Interviewer: An arginine sits among the hydrophobic side chains on the strands of this target, the conjugal transfer protein TrbH from Hoeflea. Here are the sequences.

Target, possibly one domain of the protein: MTQSAVTAELSTEAASSIAADMVEQLAEHIGPGSTTIALRGNDIVFGPALETSLREKGYAVVTDQATTQAAVEPLAYSIDPFADGVLARISTLKVELTRMYTLGTTGTTGAVPASPLSVMQRRSADRS

Starting minibinder, 64 residues: SNEEMLRLFDELLEAIKRKDDKRALEILDRMDRVAKENGGSPDMRTLIAILRLFFSRKVAEANQ

The predicted pose of the binder on its target:
């Protein structure tokens, strides 16, 4: 499981746009009705945006690693600078989602997808 | 079933964090081969192609 890291500067609008897009796609692979997301990482901009989007989609979200629950799915994120945008990845035990986004140059727009979404299914043999 | 590709994505992100553009390009070239050999989706291959173009230009500029 990759640790979460955000190395790009994100406006609140860009963070929300990326989070919403990624969560929409995540929901097609991990149903929210029975899954609690253990959100890893402490980025003060993207972390809250992702948590908000997850909760809006119907996921239960925990950020305290001391909690051990059945059906907890760890989720890590990575946002790295790329050209005039970012390369974003969401990593879980079941699936990895990767997409590039172009960031607005003013602050009147959020982030816009700049590539198709890459979806990689993971094997479910990693248990801890 | 794409274990090698998953590992390569992990390695790519580490290279990007370190700003090691030449390493990133090497990883992307290998990802391109793996995607072609394993029948990677058009979406994945497009993402890889865009990244390769970007890092090829960065490496070429750094060699001036």
């Amino acid at each position: 499981m990759t640790q979460s890291a955000v190395t790009a500067e994100l406006s609140t609008e860009a963070a929300s746009s990326i989070a919403a897009d990624m969560v929409e796609q995540l929901a097609e692979h991990i149903g929210p009705g029975s899954t609690t997301i253990a959100l890893r990482g402490n980025d003060i901009v993207f972390g809250p945006a992702l948590e908000t989007s997850l909760r809006e989609k119907g996921y239960a979200v925990v950020t305290d690693q001391a909690t051990t629950q059945a059906a907890v799915e760890p989720l890590a994120y990575s946002i790295d600078p790329f050209a005039d945008g970012v390369l974003a990845r969401i990593s879980t035990l079941k699936v990895e989602l990767t997409r590039m986004y172009t960031l607005g140059t003013t602050g009147t727009t959020g982030a816009v997808p700049a590539s198709p979404l890459s979806v990689m299914q993971r094997r479910s043999a990693d248990r801890s | 079933s794409n274990e090698e590709m998953l590992r390569l994505f992990d390695e790519l992100l580490e290279a990007i964090k370190r700003k090691d553009d030449k390493r990133a390009l090497e990883i992307l070239d290998r990802m391109d081969r793996v995607a072609k050999e394993n029948g990677g989706s058009p979406d994945m291959r497009t993402l890889i192609a865009i990244l390769r173009l970007f890092f090829s230009r960065k490496v070429a500029e750094a060699n001036q």

How do the two meet?

Designer: Every structure and outcome here is a computed prediction, with no assay behind it. That arginine is the target's R89, and it forms a salt bridge with D10 in the binder's first helix. The same helix rests on the target's L87, T98 and M120, while the third helix covers F82, M100 and P116.

Interviewer: What does K17→R + M44→Q do to the binder?

Designer: It is predicted to bind more tightly, and becomes the working design. In the first helix, K17 only grazes the target, whereas arginine makes a salt bridge with the target's D80 and a hydrogen bond to S78. In the third, Q44 trades methionine's packing on the target's M120 for a hydrogen bond to S118. Both find polar partners, so either could be responsible.

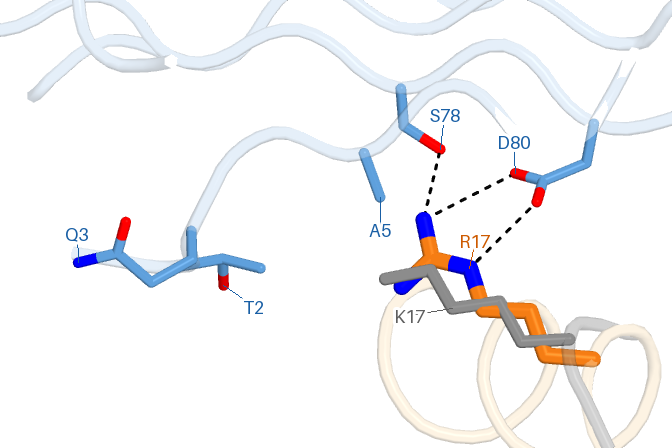
K17→R near the target's S78 and D80, with the old side chain gray, the new one orange and target residues blue. These views use one predicted model apiece and draw its polar contacts as dashes; the description keeps to bonds found in a majority of the models.

Interviewer: And N2→S + L6→M + I16→V, all in the first helix?

Designer: Predicted affinity falls. The shorter serine gives up N2's packing on the target's M120 and its hydrogen bond to the Q121 backbone. M6 keeps leucine's partners, and V16 loses a faint touch on the target's L87. Position 2 is a plausible cause, but it isn't isolated.

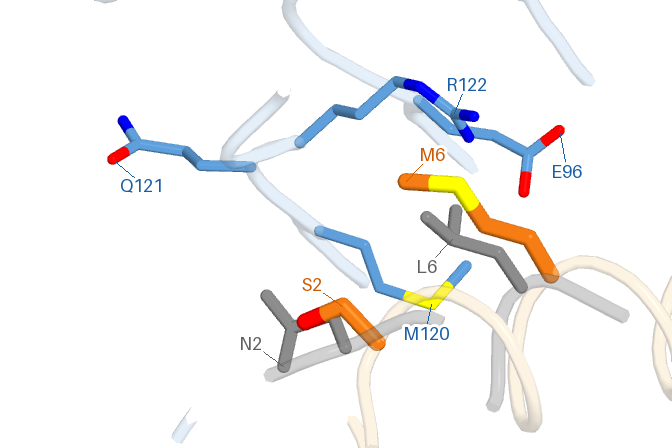
L6→M and N2→S with the target's E96, M120, Q121 and R122.

Interviewer: What about F9→Y + D43→E?

Designer: That variant is predicted to bind more weakly. Y9 stays on the target's T98 and adds hydrogen bonds involving R89 and S118, but the binder's Q44 loses its own bond to S118. E43 lies on the target's P116 as aspartate does. The tyrosine may simply be competing for a partner already in use.

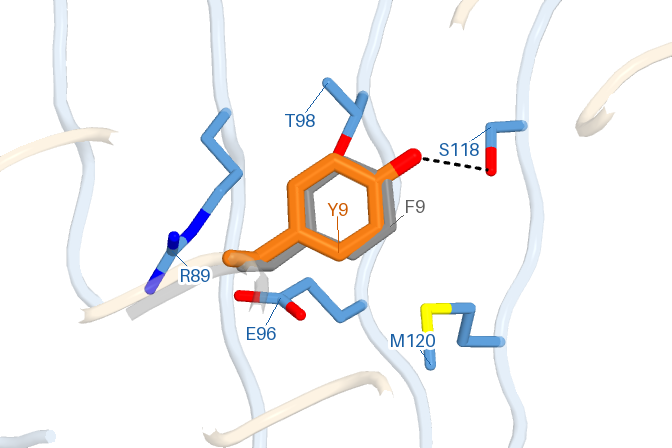
F9→Y among the target's R89, T98, S118 and M120.

Interviewer: How does L6→N + F9→Q + Q44→L fare?

Designer: Predicted affinity drops sharply, and the binder has no reliable placement. In the working design, L6 lies against the target's E96, M120 and R122, and F9 against T98. Making both polar while removing Q44's hydrogen bond probably takes away too much support.

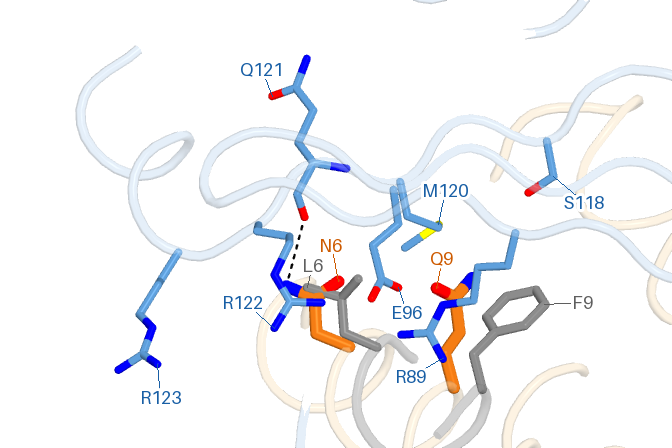
L6→N and F9→Q near the target's R89, E96 and M120.

Interviewer: What happens with Q44→E alone?

Designer: Binding is predicted to weaken. Glutamate rests on the target's M120 and no longer bonds to S118. Glutamine's amide can donate a hydrogen bond, which a carboxylate cannot, and a charge is costlier to shield from water. Either could explain the preference.

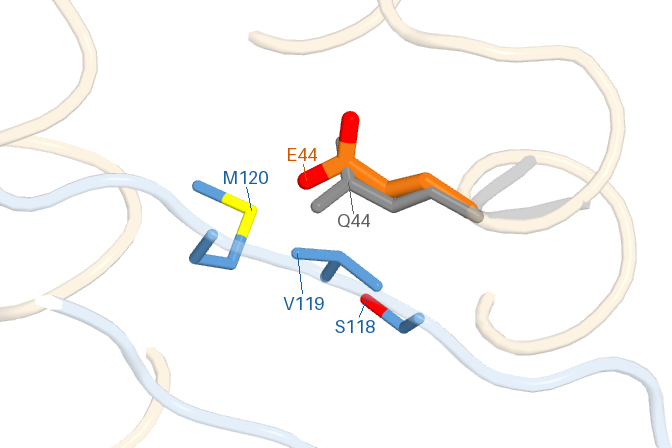
Q44→E beside the target's S118, V119 and M120.

Interviewer: And F9→K + D43→V + F54→H?

Designer: This one is predicted to bind far more weakly, with no dependable arrangement to inspect. The original residues lie on the target's T98, on P116, and on F82 and A83, respectively. I suspect the lysine, which replaces a packed ring with a positive charge near the target's R89, but three mutations arrive together.

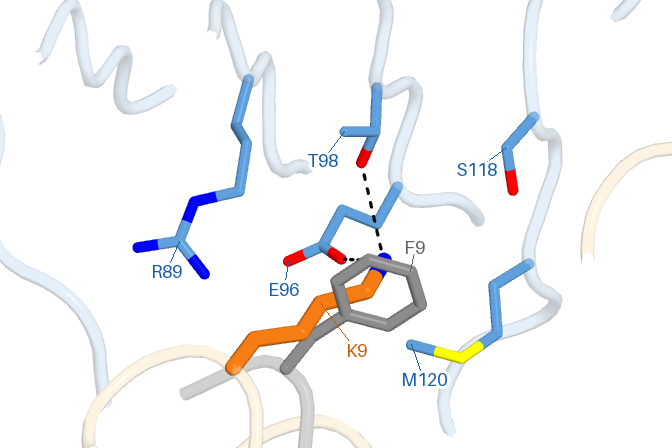
F9→K with the target's R89, E96 and T98.

Interviewer: The binder's D10 is close to another acid, the target's E96. What does D10→L do?

Designer: It lowers predicted affinity. Leucine removes that like-charge pairing, but also the salt bridge with the target's R89, which it scarcely reaches. The bridge seems to be worth more than the repulsion costs.

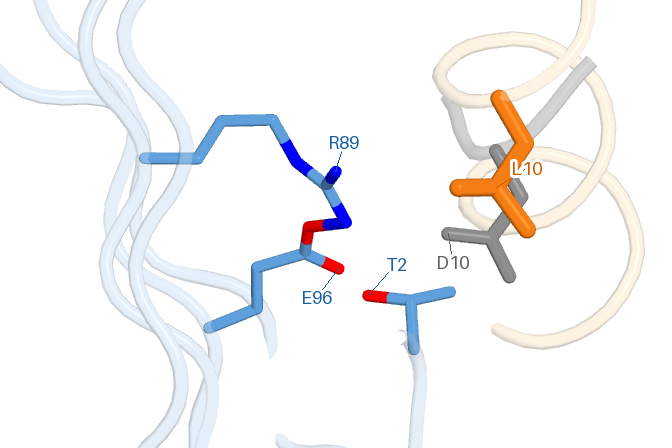
D10→L near the target's T2, R89 and E96.

Interviewer: What comes of L6→M + L51→M + F54→Y?

Designer: Predicted affinity is about level, so the working design stays. M6 exchanges the target's E96 for Q121. In the third helix, M51 exchanges the target's M100 for L87, and Y54 keeps F82 and A83. These conservative swaps seem to shift the packing with little net effect.

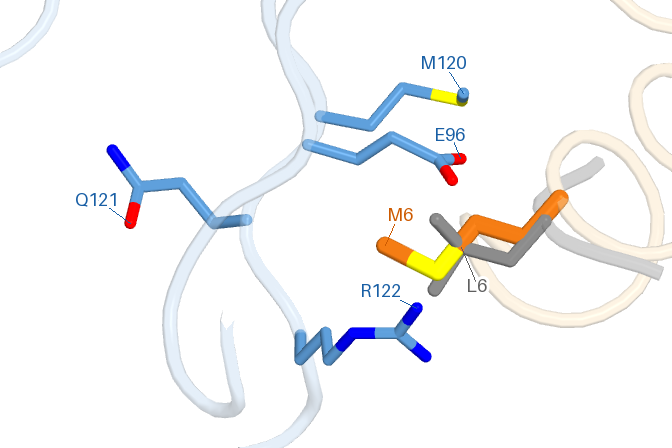
L6→M against the target's E96, M120, Q121 and R122.

Interviewer: And L13→F, in the first helix?

Designer: Predicted affinity rises, and the mutation is carried forward. Leucine lies on the target's L87 and R89. Phenylalanine keeps both and extends to S78 and T98, while the binder's F9 gains contact with M120. A broad ring probably covers this stretch of sheet more fully, and aromatic rings often sit well against arginine.

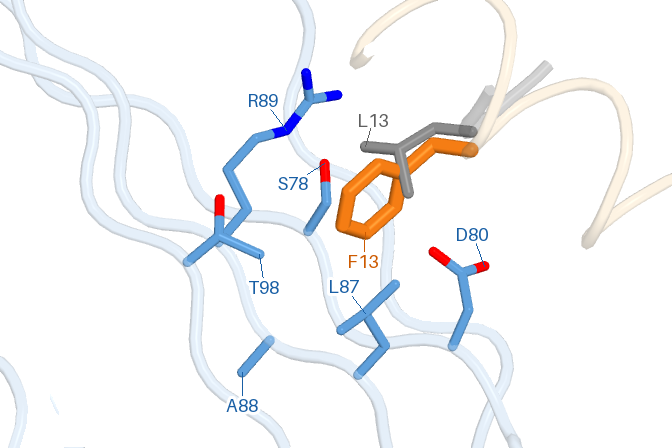
L13→F with the target's S78, L87, R89 and T98.

Interviewer: What about L6→Y + F13→K + L47→T?

Designer: A large fall in predicted affinity follows, and the complex has no trustworthy structure. Lysine puts a positive charge where F13 meets the target's R89, and threonine shrinks the side chain covering T98 and M100. Both look costly, so this says little about tyrosine at position 6.

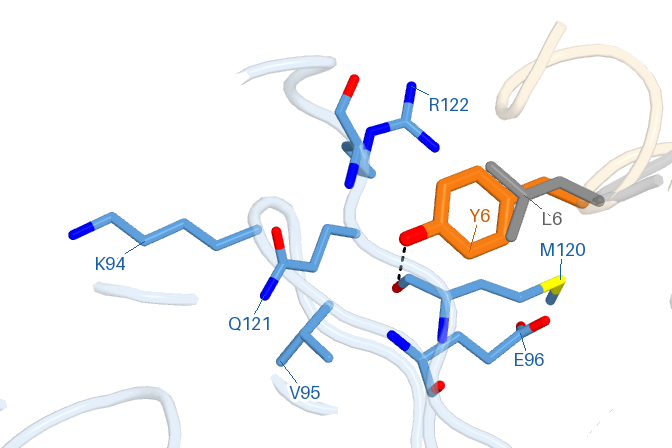
L6→Y near the target's E96, M120 and R122.

Interviewer: How about L6→F + L47→F + F54→H?

Designer: The variant is predicted to bind more tightly, and it is the new working design. F47 keeps the target's T98 and M100 and spreads onto L87, R99 and S118. F6 adds Q121 to leucine's partners, and H54 stays on the target's F82 and A83. The binder's F13 and R17 lose their contacts with S78, and Q44 sits less snugly on S118. Wider aromatic coverage plausibly outweighs that, though no single mutation can take the credit.

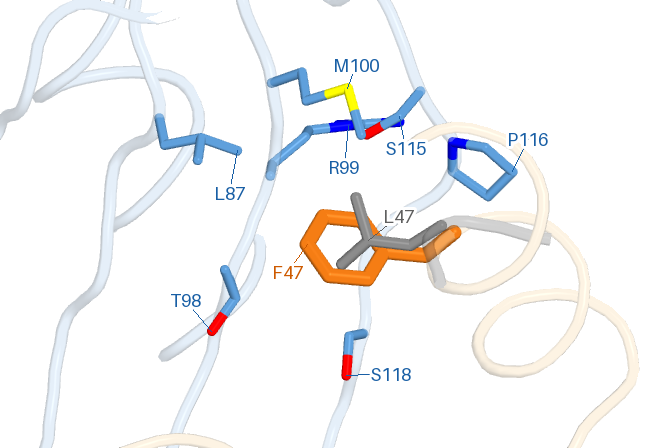
L47→F among the target's L87, T98, R99, M100 and S118.

Interviewer: And E11→Q + R30→E + K58→R, one in each helix?

Designer: Predicted binding is essentially unchanged, and none is kept. These positions have no lasting contact with the target before or after, which fits the result.

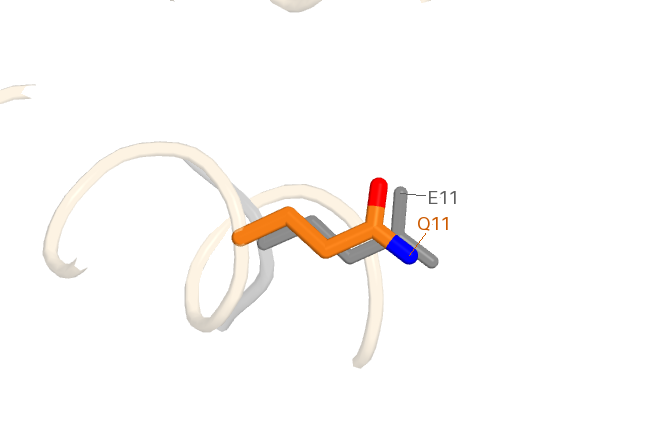
E11→Q, with no target residue close enough to draw.

Interviewer: What does N2→P + D10→E + I50→V give?

Designer: Weaker predicted binding. E10 keeps the salt bridge with the target's R89 but loses aspartate's hydrogen bond to the M1 backbone. V50 no longer reaches the target's S115, P2 loses a slight touch on Q121, and the binder's F47 comes off M100. Several small losses may be adding up.

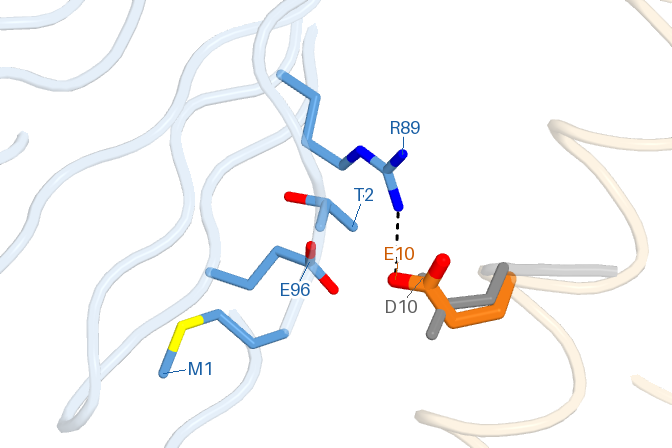
D10→E with the target's M1, R89 and E96.

Interviewer: What happens with F13→W?

Designer: Predicted affinity falls. Tryptophan holds the target's L87 and R89 and picks up S78, but leaves T98. Among leucine, phenylalanine and tryptophan, the two that miss T98 do less well, which suggests that fit matters more than bulk.

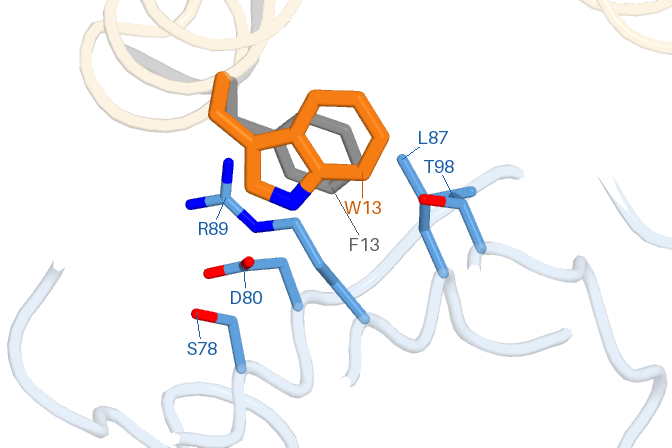
F13→W beside the target's S78, L87, R89 and T98.

Interviewer: And D10→T?

Designer: The design is predicted to bind more weakly. Threonine only brushes the target's R89, and both the salt bridge and the bond to the M1 backbone disappear. As with leucine, a neutral residue doesn't replace the acid, even when it is polar.

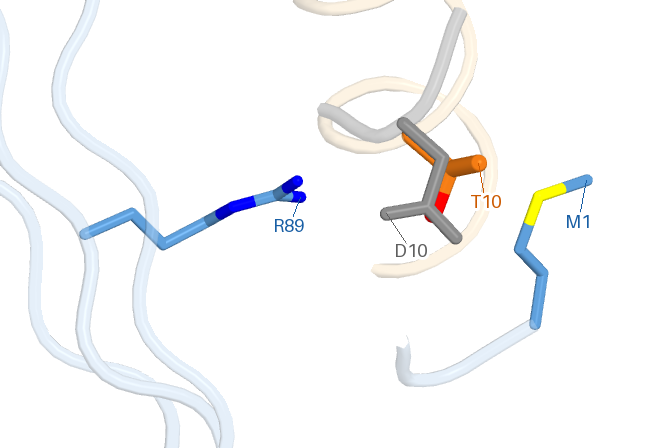
D10→T near the target's M1 and R89.

Interviewer: What about F9→D?

Designer: Predicted affinity goes down. Aspartate gains a salt bridge with the target's R89 and still touches M120, but it leaves T98 and sits near the like-charged E96. The binder's Q44 also loses its bond to S118. The extra bridge apparently cannot make up for the ring.

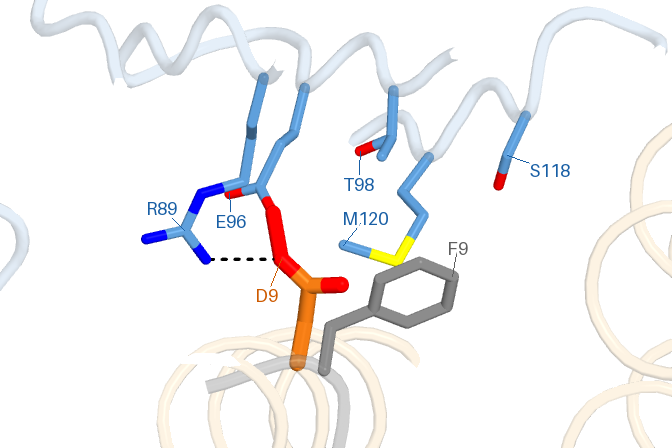
F9→D among the target's R89, E96, T98 and M120.

Interviewer: Which design is best overall?

Designer: The one carrying L6→F + L13→F + K17→R + M44→Q + L47→F + F54→H. It is predicted to bind far more tightly than the start, with a confidently modelled interface.

Its sequence: SNEEMFRLFDELFEAIRRKDDKRALEILDRMDRVAKENGGSPDQRTFIAILRLHFSRKVAEANQ

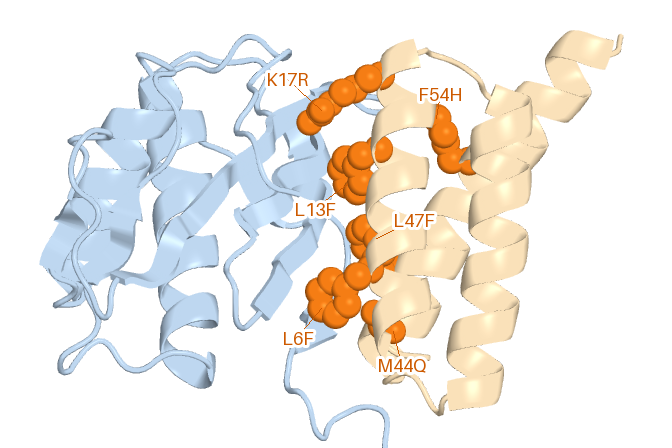
The whole final complex, with the target pale blue, the binder pale orange and side chains that differ from the start as orange spheres.

Interviewer: So what does this target want from a binder?

Designer: The predictions favor phenylalanines at binder positions 6, 9, 13 and 47, covering the target's L87, R89, T98, M100 and M120. The evidence is most direct at 9 and 13, since 6 and 47 change only alongside other mutations. The binder's I50, L51, H54 and F55 extend that cover from the target's M100 to the F82 loop.

Around this core they favor matched polar partners: aspartate at 10 for the target's R89, glutamine at 44 for S118, and probably arginine at 17 for D80. They argue against a neutral residue at 10, an acid at 9 or 44, and tryptophan at 13. Combinations that make the hydrophobic core polar or positively charged fare worst.